# Nanobody design against a Streptomyces PD(D/E)XK endonuclease domain-containing protein

Target, a PD(D/E)XK endonuclease domain-containing protein from Streptomyces: MEKKLSPKARGELTEAIVLAKLIEYGYSVSMPFGDNRRYDMIVDDGRQLHRVQVKTARDGRNAGTIEFNTVSVHPISGRKTRYDGQIEAFVAYHPGNHAFYWAPAAVCTGNVFRLRTAPAKNNQVYGTWLAEPYLLRPVT

Starting nanobody, numbered sequentially along the chain: EVQLVESGGGVVQPGGSLRLSCVASRISIRLKEMAWYRQTPGNQRDWLATIIPDDNTAYADSVKGRFTVSRDNAKNTVYLQMNSLRPEDTALYYCRDDGGGYWGQGTLVTVSS

Backbone model:
Amino acid sequence: MEKKLSPKARGELTEAIVLAKLIEYGYSVSMPFGDNRRYDMIVDDGRQLHRVQVKTARDGRNAGTIEFNTVSVHPISGRKTRYDGQIEAFVAYHPGNHAFYWAPAAVCTGNVFRLRTAPAKNNQVYGTWLAEPYLLRPVT
Amino acid sequence: EVQLVESGGGVVQPGGSLRLSCVASRISIRLKEMAWYRQTPGNQRDWLATIIPDDNTAYADSVKGRFTVSRDNAKNTVYLQMNSLRPEDTALYYCRDDGGGYWGQGTLVTVSS
Repeated sequence: MEKKLSPKARGELTEAIVLAKLIEYGYSVSMPFGDNRRYDMIVDDGRQLHRVQVKTARDGRNAGTIEFNTVSVHPISGRKTRYDGQIEAFVAYHPGNHAFYWAPAAVCTGNVFRLRTAPAKNNQVYGTWLAEPYLLRPVT
Repeated sequence: EVQLVESGGGVVQPGGSLRLSCVASRISIRLKEMAWYRQTPGNQRDWLATIIPDDNTAYADSVKGRFTVSRDNAKNTVYLQMNSLRPEDTALYYCRDDGGGYWGQGTLVTVSS
């Protein structure tokens, strides 16, 4: 499907893809009734219930980086609203890499969470985080 | 001011082990992405290992299987267990709060026969 999806349709597609991966990885997932909640799903790893917001990740400005928003943006006013106290984690899917990330909300302190997909050999990693530890992992 | 203080470096024979510690003050490591790096003279600092709040880890290929990063949030301390040490592991080892950009002063590890 090469057609550009609306933001809503893209979000729905990403949620479906993430749901399938979470089930594949052994998580139990509950979907809230309605669609005005600050989380998209409840993810149960057998130990805790996590309120999860699903995001579509995009290529970052620099090569080898990806990023996703950690705020919601009001479609008319452009107001950015954080998820503090409303979710435990973001689950992000990057379509280009076919990769899934679990980012605890507490480490996402800005409006955008930026990952680098290659190890850095210098200290020029300002504003980005190594991607590997954030990869979604099978339930343990 | 935020401070990271590394310790546990020293001289060890090839095949030996060392455990490095990084004690943080004026910040809590609990919600931080913490990492270890090393540097040889004339070179940039090389990333070795990272640990994040869920205790997920990642390692550089050069140390995978030999080094283990861990932490103790109650002691506000990050550790690097280094096993099967080789002469090429000789370097100044740094702890870093990758998010805040804070570096420790480094602890020297020398591996020689």

All structures and outcomes here are computed predictions, and none has been confirmed by experiment.

Step 1. With P53V and D54G in the binder's CDR2, binding is predicted to improve. P53 touches only target V107, whereas V53 also reaches P104. D54 grazes target W102 and P104, while G54 makes no lasting contact. Binder L31 gains target V107, and binder E33 loses a hydrogen bond to target Y134. Wider nonpolar contact may help, though neither mutation can be credited alone. Both enter the baseline.

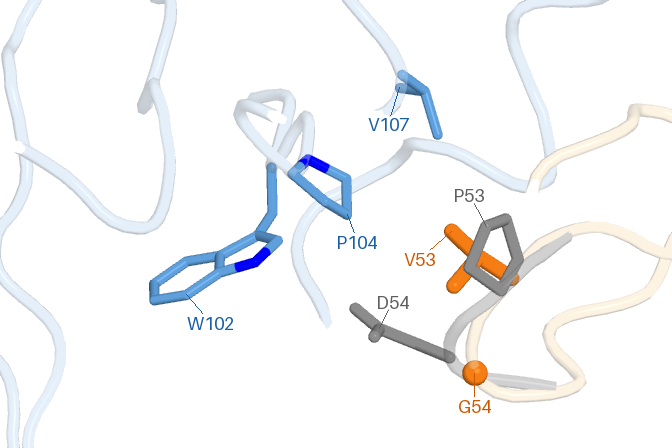
P53V and D54G beside target W102, P104 and V107, with old side chains gray, new ones orange and target residues blue. In every panel, a dashed line is a polar contact in that particular model; the description keeps to bonds found in a majority of the models.

Step 2. For G54T, predicted affinity is far above the baseline. Threonine brushes target P104, where glycine had no stable contact, and binder T50 loses target P133. These small shifts do not explain so large a gain, though replacing a flexible glycine may steady CDR2. T54 joins the baseline.

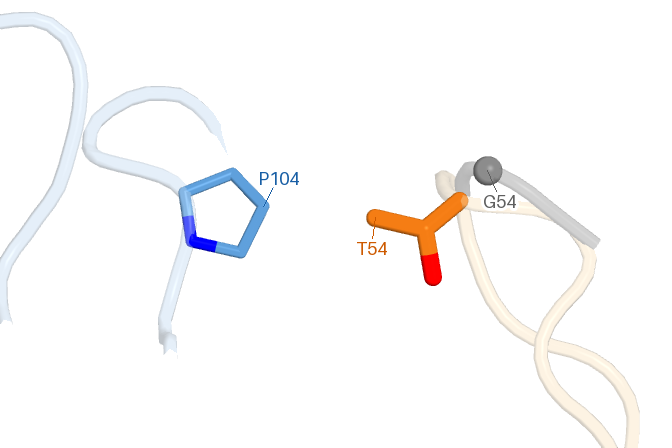
G54T beside target P104.

Step 3. The binder bearing A58N in CDR2 and D98N in CDR3 is expected to hold the target far less well than the baseline. It has no reliable modelled placement. In the baseline, A58 lies against target E132 and P133, and D98 forms a salt bridge with target R116. Crowding at 58 is plausible, but the two effects cannot be separated. Neither mutation is kept.

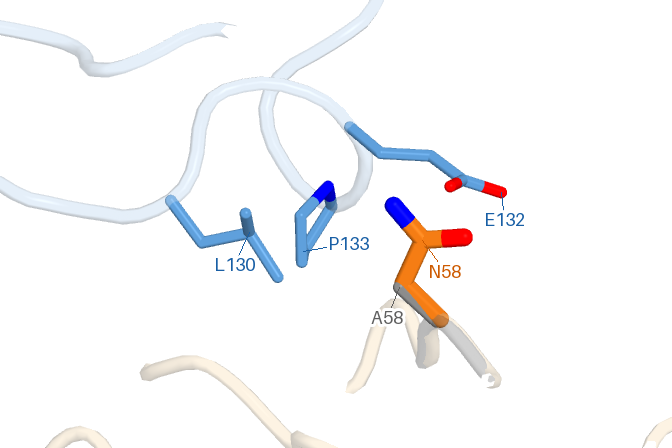
A58N overlaid on the baseline pose, with target L130, E132 and P133.

Step 4. In the event of I52K in CDR2, affinity will probably fall sharply. Binder I52 rests against the rings of target P133 and Y134, while the lysine variant cannot be positioned with confidence. A long, charged side chain seems a poor match for this nonpolar surface. I52 stays.

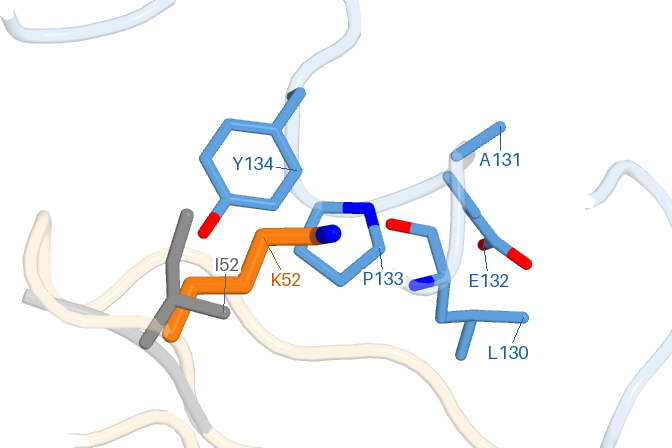
I52K overlaid on the baseline pose, with target L130 through Y134.

Step 5. Checked in silico, L31Y in CDR1 looks like a major downgrade. Leucine and tyrosine both contact A106 and V107 on a target helix, so the contacts do not explain the loss. The rigid ring may fit these small side chains less well. L31 stays.

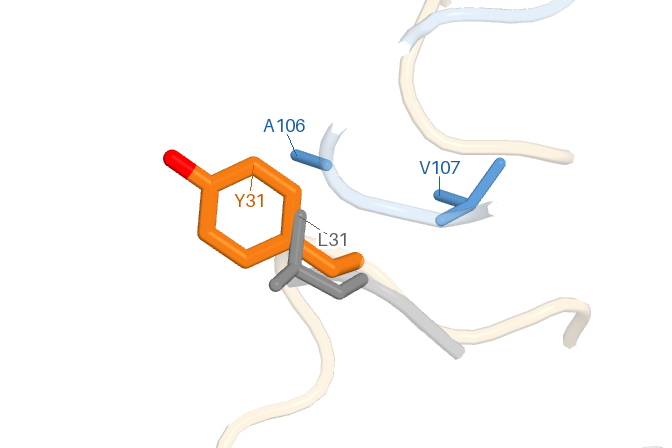
L31Y beside target A106 and V107.

Step 6. With L31Y and D98E installed, the design is predicted to be a far weaker binder. Y31 keeps target A106 but loses V107. E98 retains the negative charge, yet only skims target R116 and W129 in place of the salt bridge. Since L31Y is costly by itself, the effect of D98E is unclear. Both are discarded.

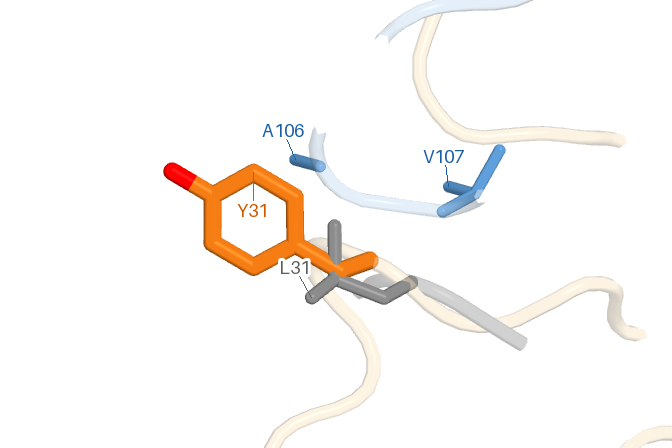
L31Y beside target A106 and V107.

Step 7. If I52M were made, binding would probably be badly compromised. Isoleucine's contacts with target P133 and Y134 give way to an uncertain pose. Methionine is also nonpolar, which suggests that this position depends on shape as well as hydrophobicity. The baseline stands.

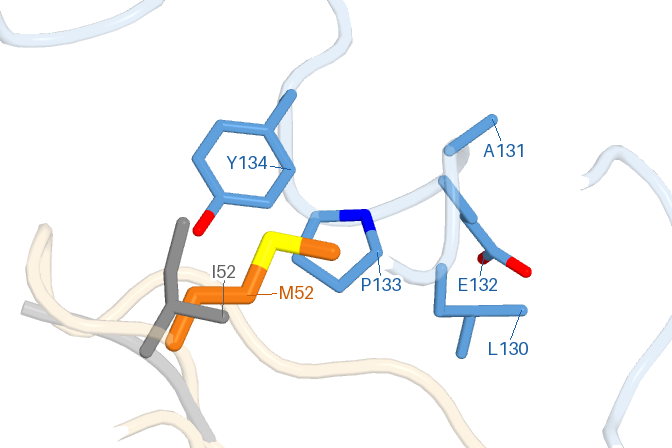
I52M overlaid on the baseline pose, with target L130 through Y134.

Step 8. For V53G, predicted affinity is far below the baseline. Valine spans target P104 and V107, and the glycine variant yields no dependable complex. Removing the side chain probably gives up that nonpolar contact and loosens CDR2. V53 stays.

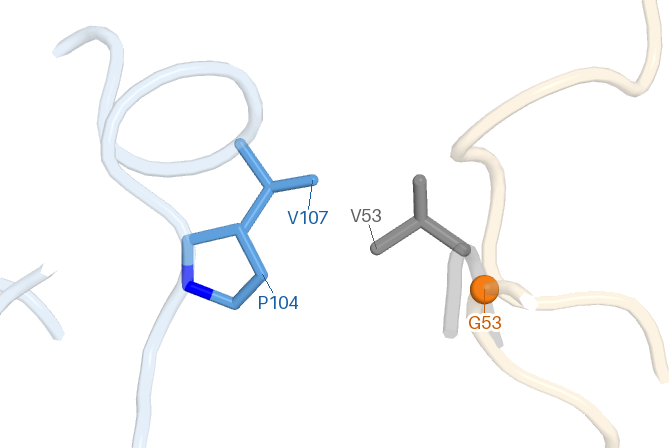
V53G overlaid on the baseline pose, with target P104 and V107.

Step 9. The binder bearing N56Y in CDR2 is expected to bind much less tightly than the baseline. N56 hydrogen-bonds to the backbone of target P133 and lies against P133 and R137. With tyrosine the placement is uncertain, perhaps because the bulky ring cannot reproduce the compact amide's bond. N56 stays.

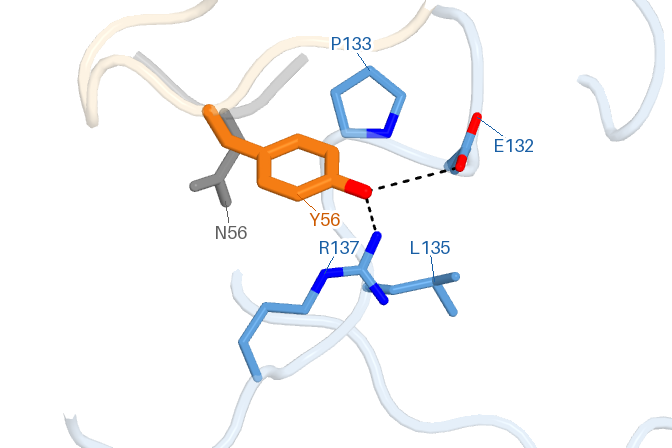
N56Y with target E132, P133, L135 and R137.

Step 10. With L31F and the CDR2 mutation T57I, affinity will probably drop steeply. F31 touches target A106 but loses V107. Position 57 keeps its hydrogen bond to target R137, which comes from the binder's backbone. The resemblance to L31Y points toward the ring, although T57I may contribute. Neither is carried forward.

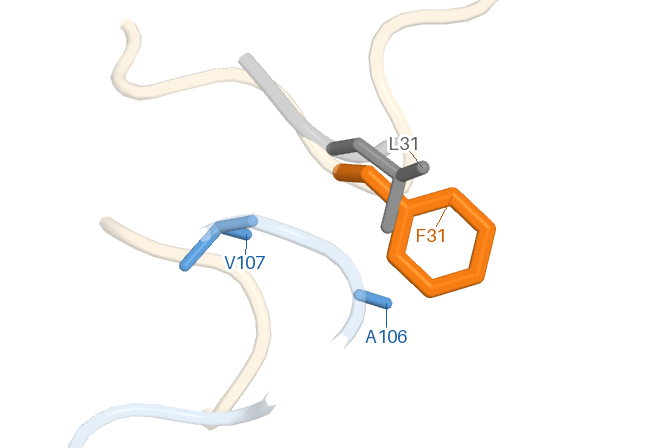
L31F beside target A106 and V107.

Step 11. In silico, L31T with E33S, both in CDR1, looks like a large setback. T31 loses target A106 and only grazes V107. S33 keeps target W129 but gives up glutamate's salt bridge to R116 and hydrogen bond to the L130 backbone. Binder T50 regains target P133, while binder R96 now sits near target R116, positive against positive. Lost nonpolar contact and poorer charge pairing could both matter. The baseline stands.

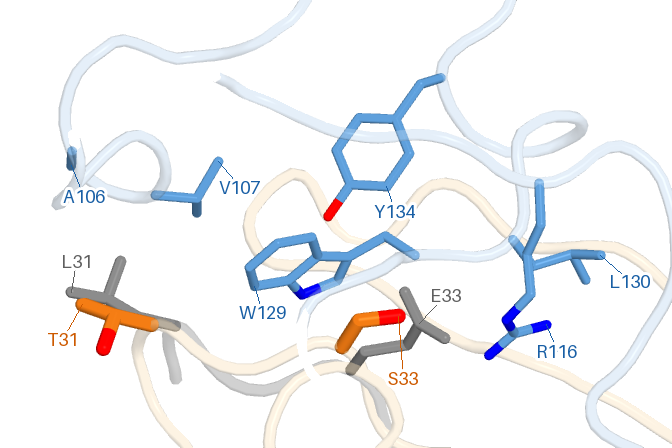
L31T and E33S with target A106, V107, R116, W129, L130 and Y134.

Step 12. With I52V installed, the design is predicted to be a weaker binder, though the loss is smaller than with lysine or methionine. Valine keeps target P133 and Y134, and binder T54 settles against target P104. Sharing isoleucine's branching near the backbone may preserve the fit, while having one carbon fewer may fill the space less well. I52 stays.

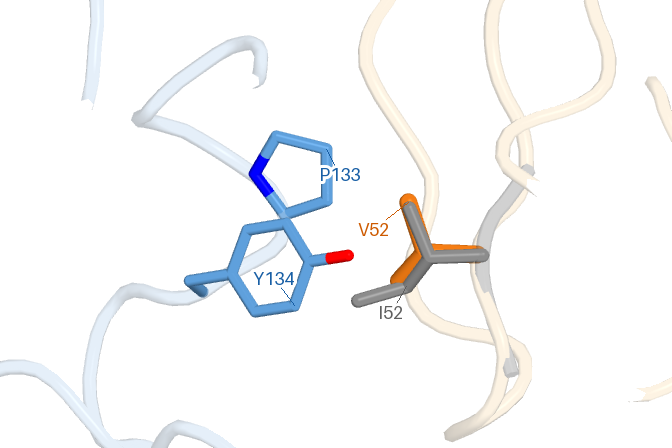
I52V beside target P133 and Y134.

Step 13. If L31W were made, binding would probably suffer greatly. Tryptophan retains target A106 but loses V107, and a new hydrogen bond from binder N56 to target R137 does not compensate. Like tyrosine, it appears to suit this helix less well than leucine. L31 stays.

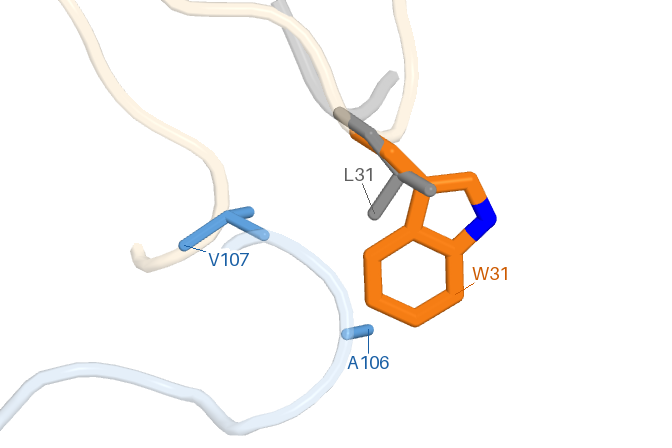
L31W beside target A106 and V107.

Step 14. For I52Y, predicted affinity falls far short of the baseline. Where isoleucine sits against target P133 and Y134, the tyrosine variant finds no convincing arrangement. Taken with the other substitutions here, this suggests a space suited to a compact, branched side chain. The mutation is dropped.

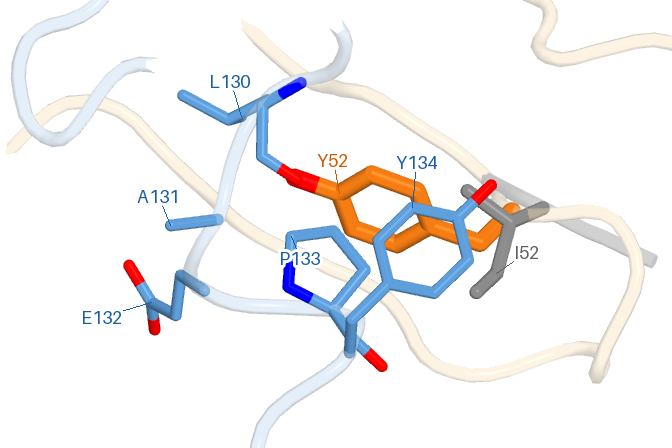
I52Y overlaid on the baseline pose, with target L130 through Y134.

Step 15. The binder bearing L31V and N56S is expected to grip the target far more weakly than the baseline. Its pose is too uncertain to assign contacts. Both side chains are shorter, so V31 may fall short of target A106 and V107, and S56 of the target P133 backbone. Either could be responsible, and neither is kept.

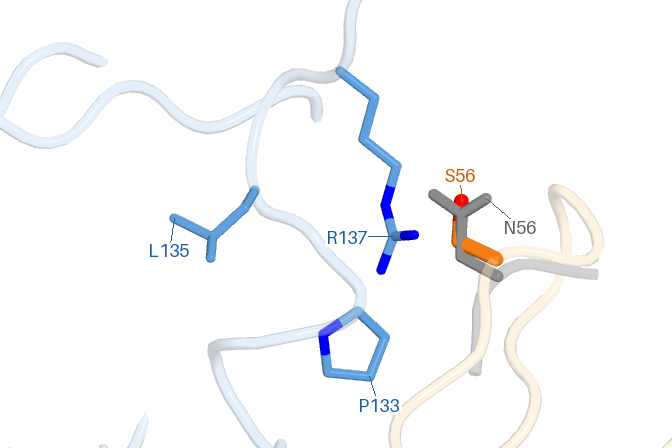
N56S with target P133, L135 and R137.

Step 16. With D98V, affinity will probably increase. The salt bridge to target R116 gives way to light contacts with R116, A120 and V125. Elsewhere, binder E33 gains side-chain contact with target L130, framework Y37 hydrogen-bonds to the target A120 backbone, and binder T54 meets target P104 more fully. The charge at 98 thus seems dispensable, perhaps because E33 also pairs with R116, and valine may let the binder seat more closely. V98 joins the baseline.

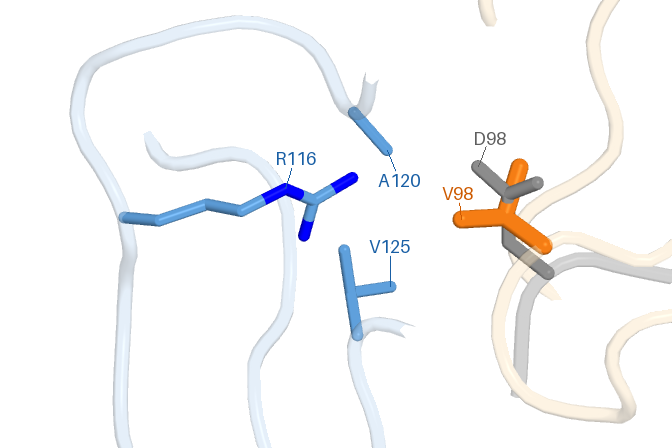
D98V with target R116, A120 and V125.

The best design is the one from step 16, which differs from the start by P53V, D54T and D98V. It is predicted to bind far better than the start, with a confidently modelled interface.

Final sequence: EVQLVESGGGVVQPGGSLRLSCVASRISIRLKEMAWYRQTPGNQRDWLATIIVTDNTAYADSVKGRFTVSRDNAKNTVYLQMNSLRPEDTALYYCRDVGGGYWGQGTLVTVSS

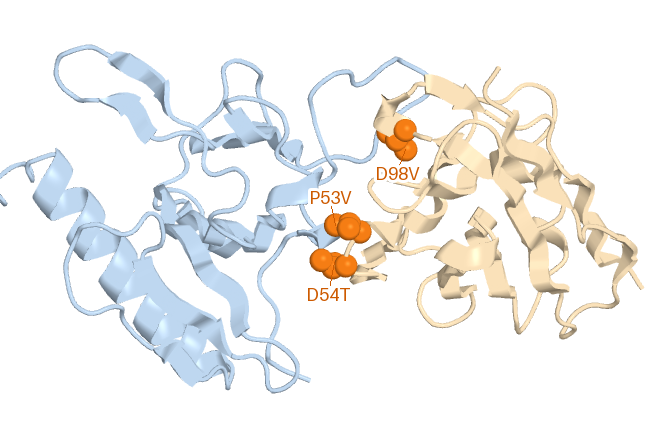
The final complex, with the target pale blue, the binder pale orange and the side chains that differ from the start as orange spheres.

## What the target wants from a binder

The predictions favor closely fitting aliphatic side chains in CDR1 and CDR2: binder L31 on target A106 and V107, I52 on P133 and Y134, and V53 on P104 and V107. Threonine is strongly favored over glycine at binder position 54, beside target P104.

They also favor keeping the polar contacts. Binder N56 bonds to the target P133 backbone. Binder E33 pairs with target R116 and bonds to the L130 backbone, although it is only ever changed alongside another mutation. At binder position 98, valine does better than aspartate despite the lost salt bridge.

Other contacts in the final model are not tested individually. Binder W47 covers target P119 and L130, T50 meets L130, A58 lies against E132 and P133, and the T57 backbone bonds to R137. Binder Y37, R96 and G99 hydrogen-bond to the target loop from A120 to Q124.

The predictions argue against aromatic rings at binder positions 31, 52 and 56, long flexible chains or even the shorter valine at 52, and glycine at 53 or 54. Across these steps, side-chain shape appears to matter more than added bulk.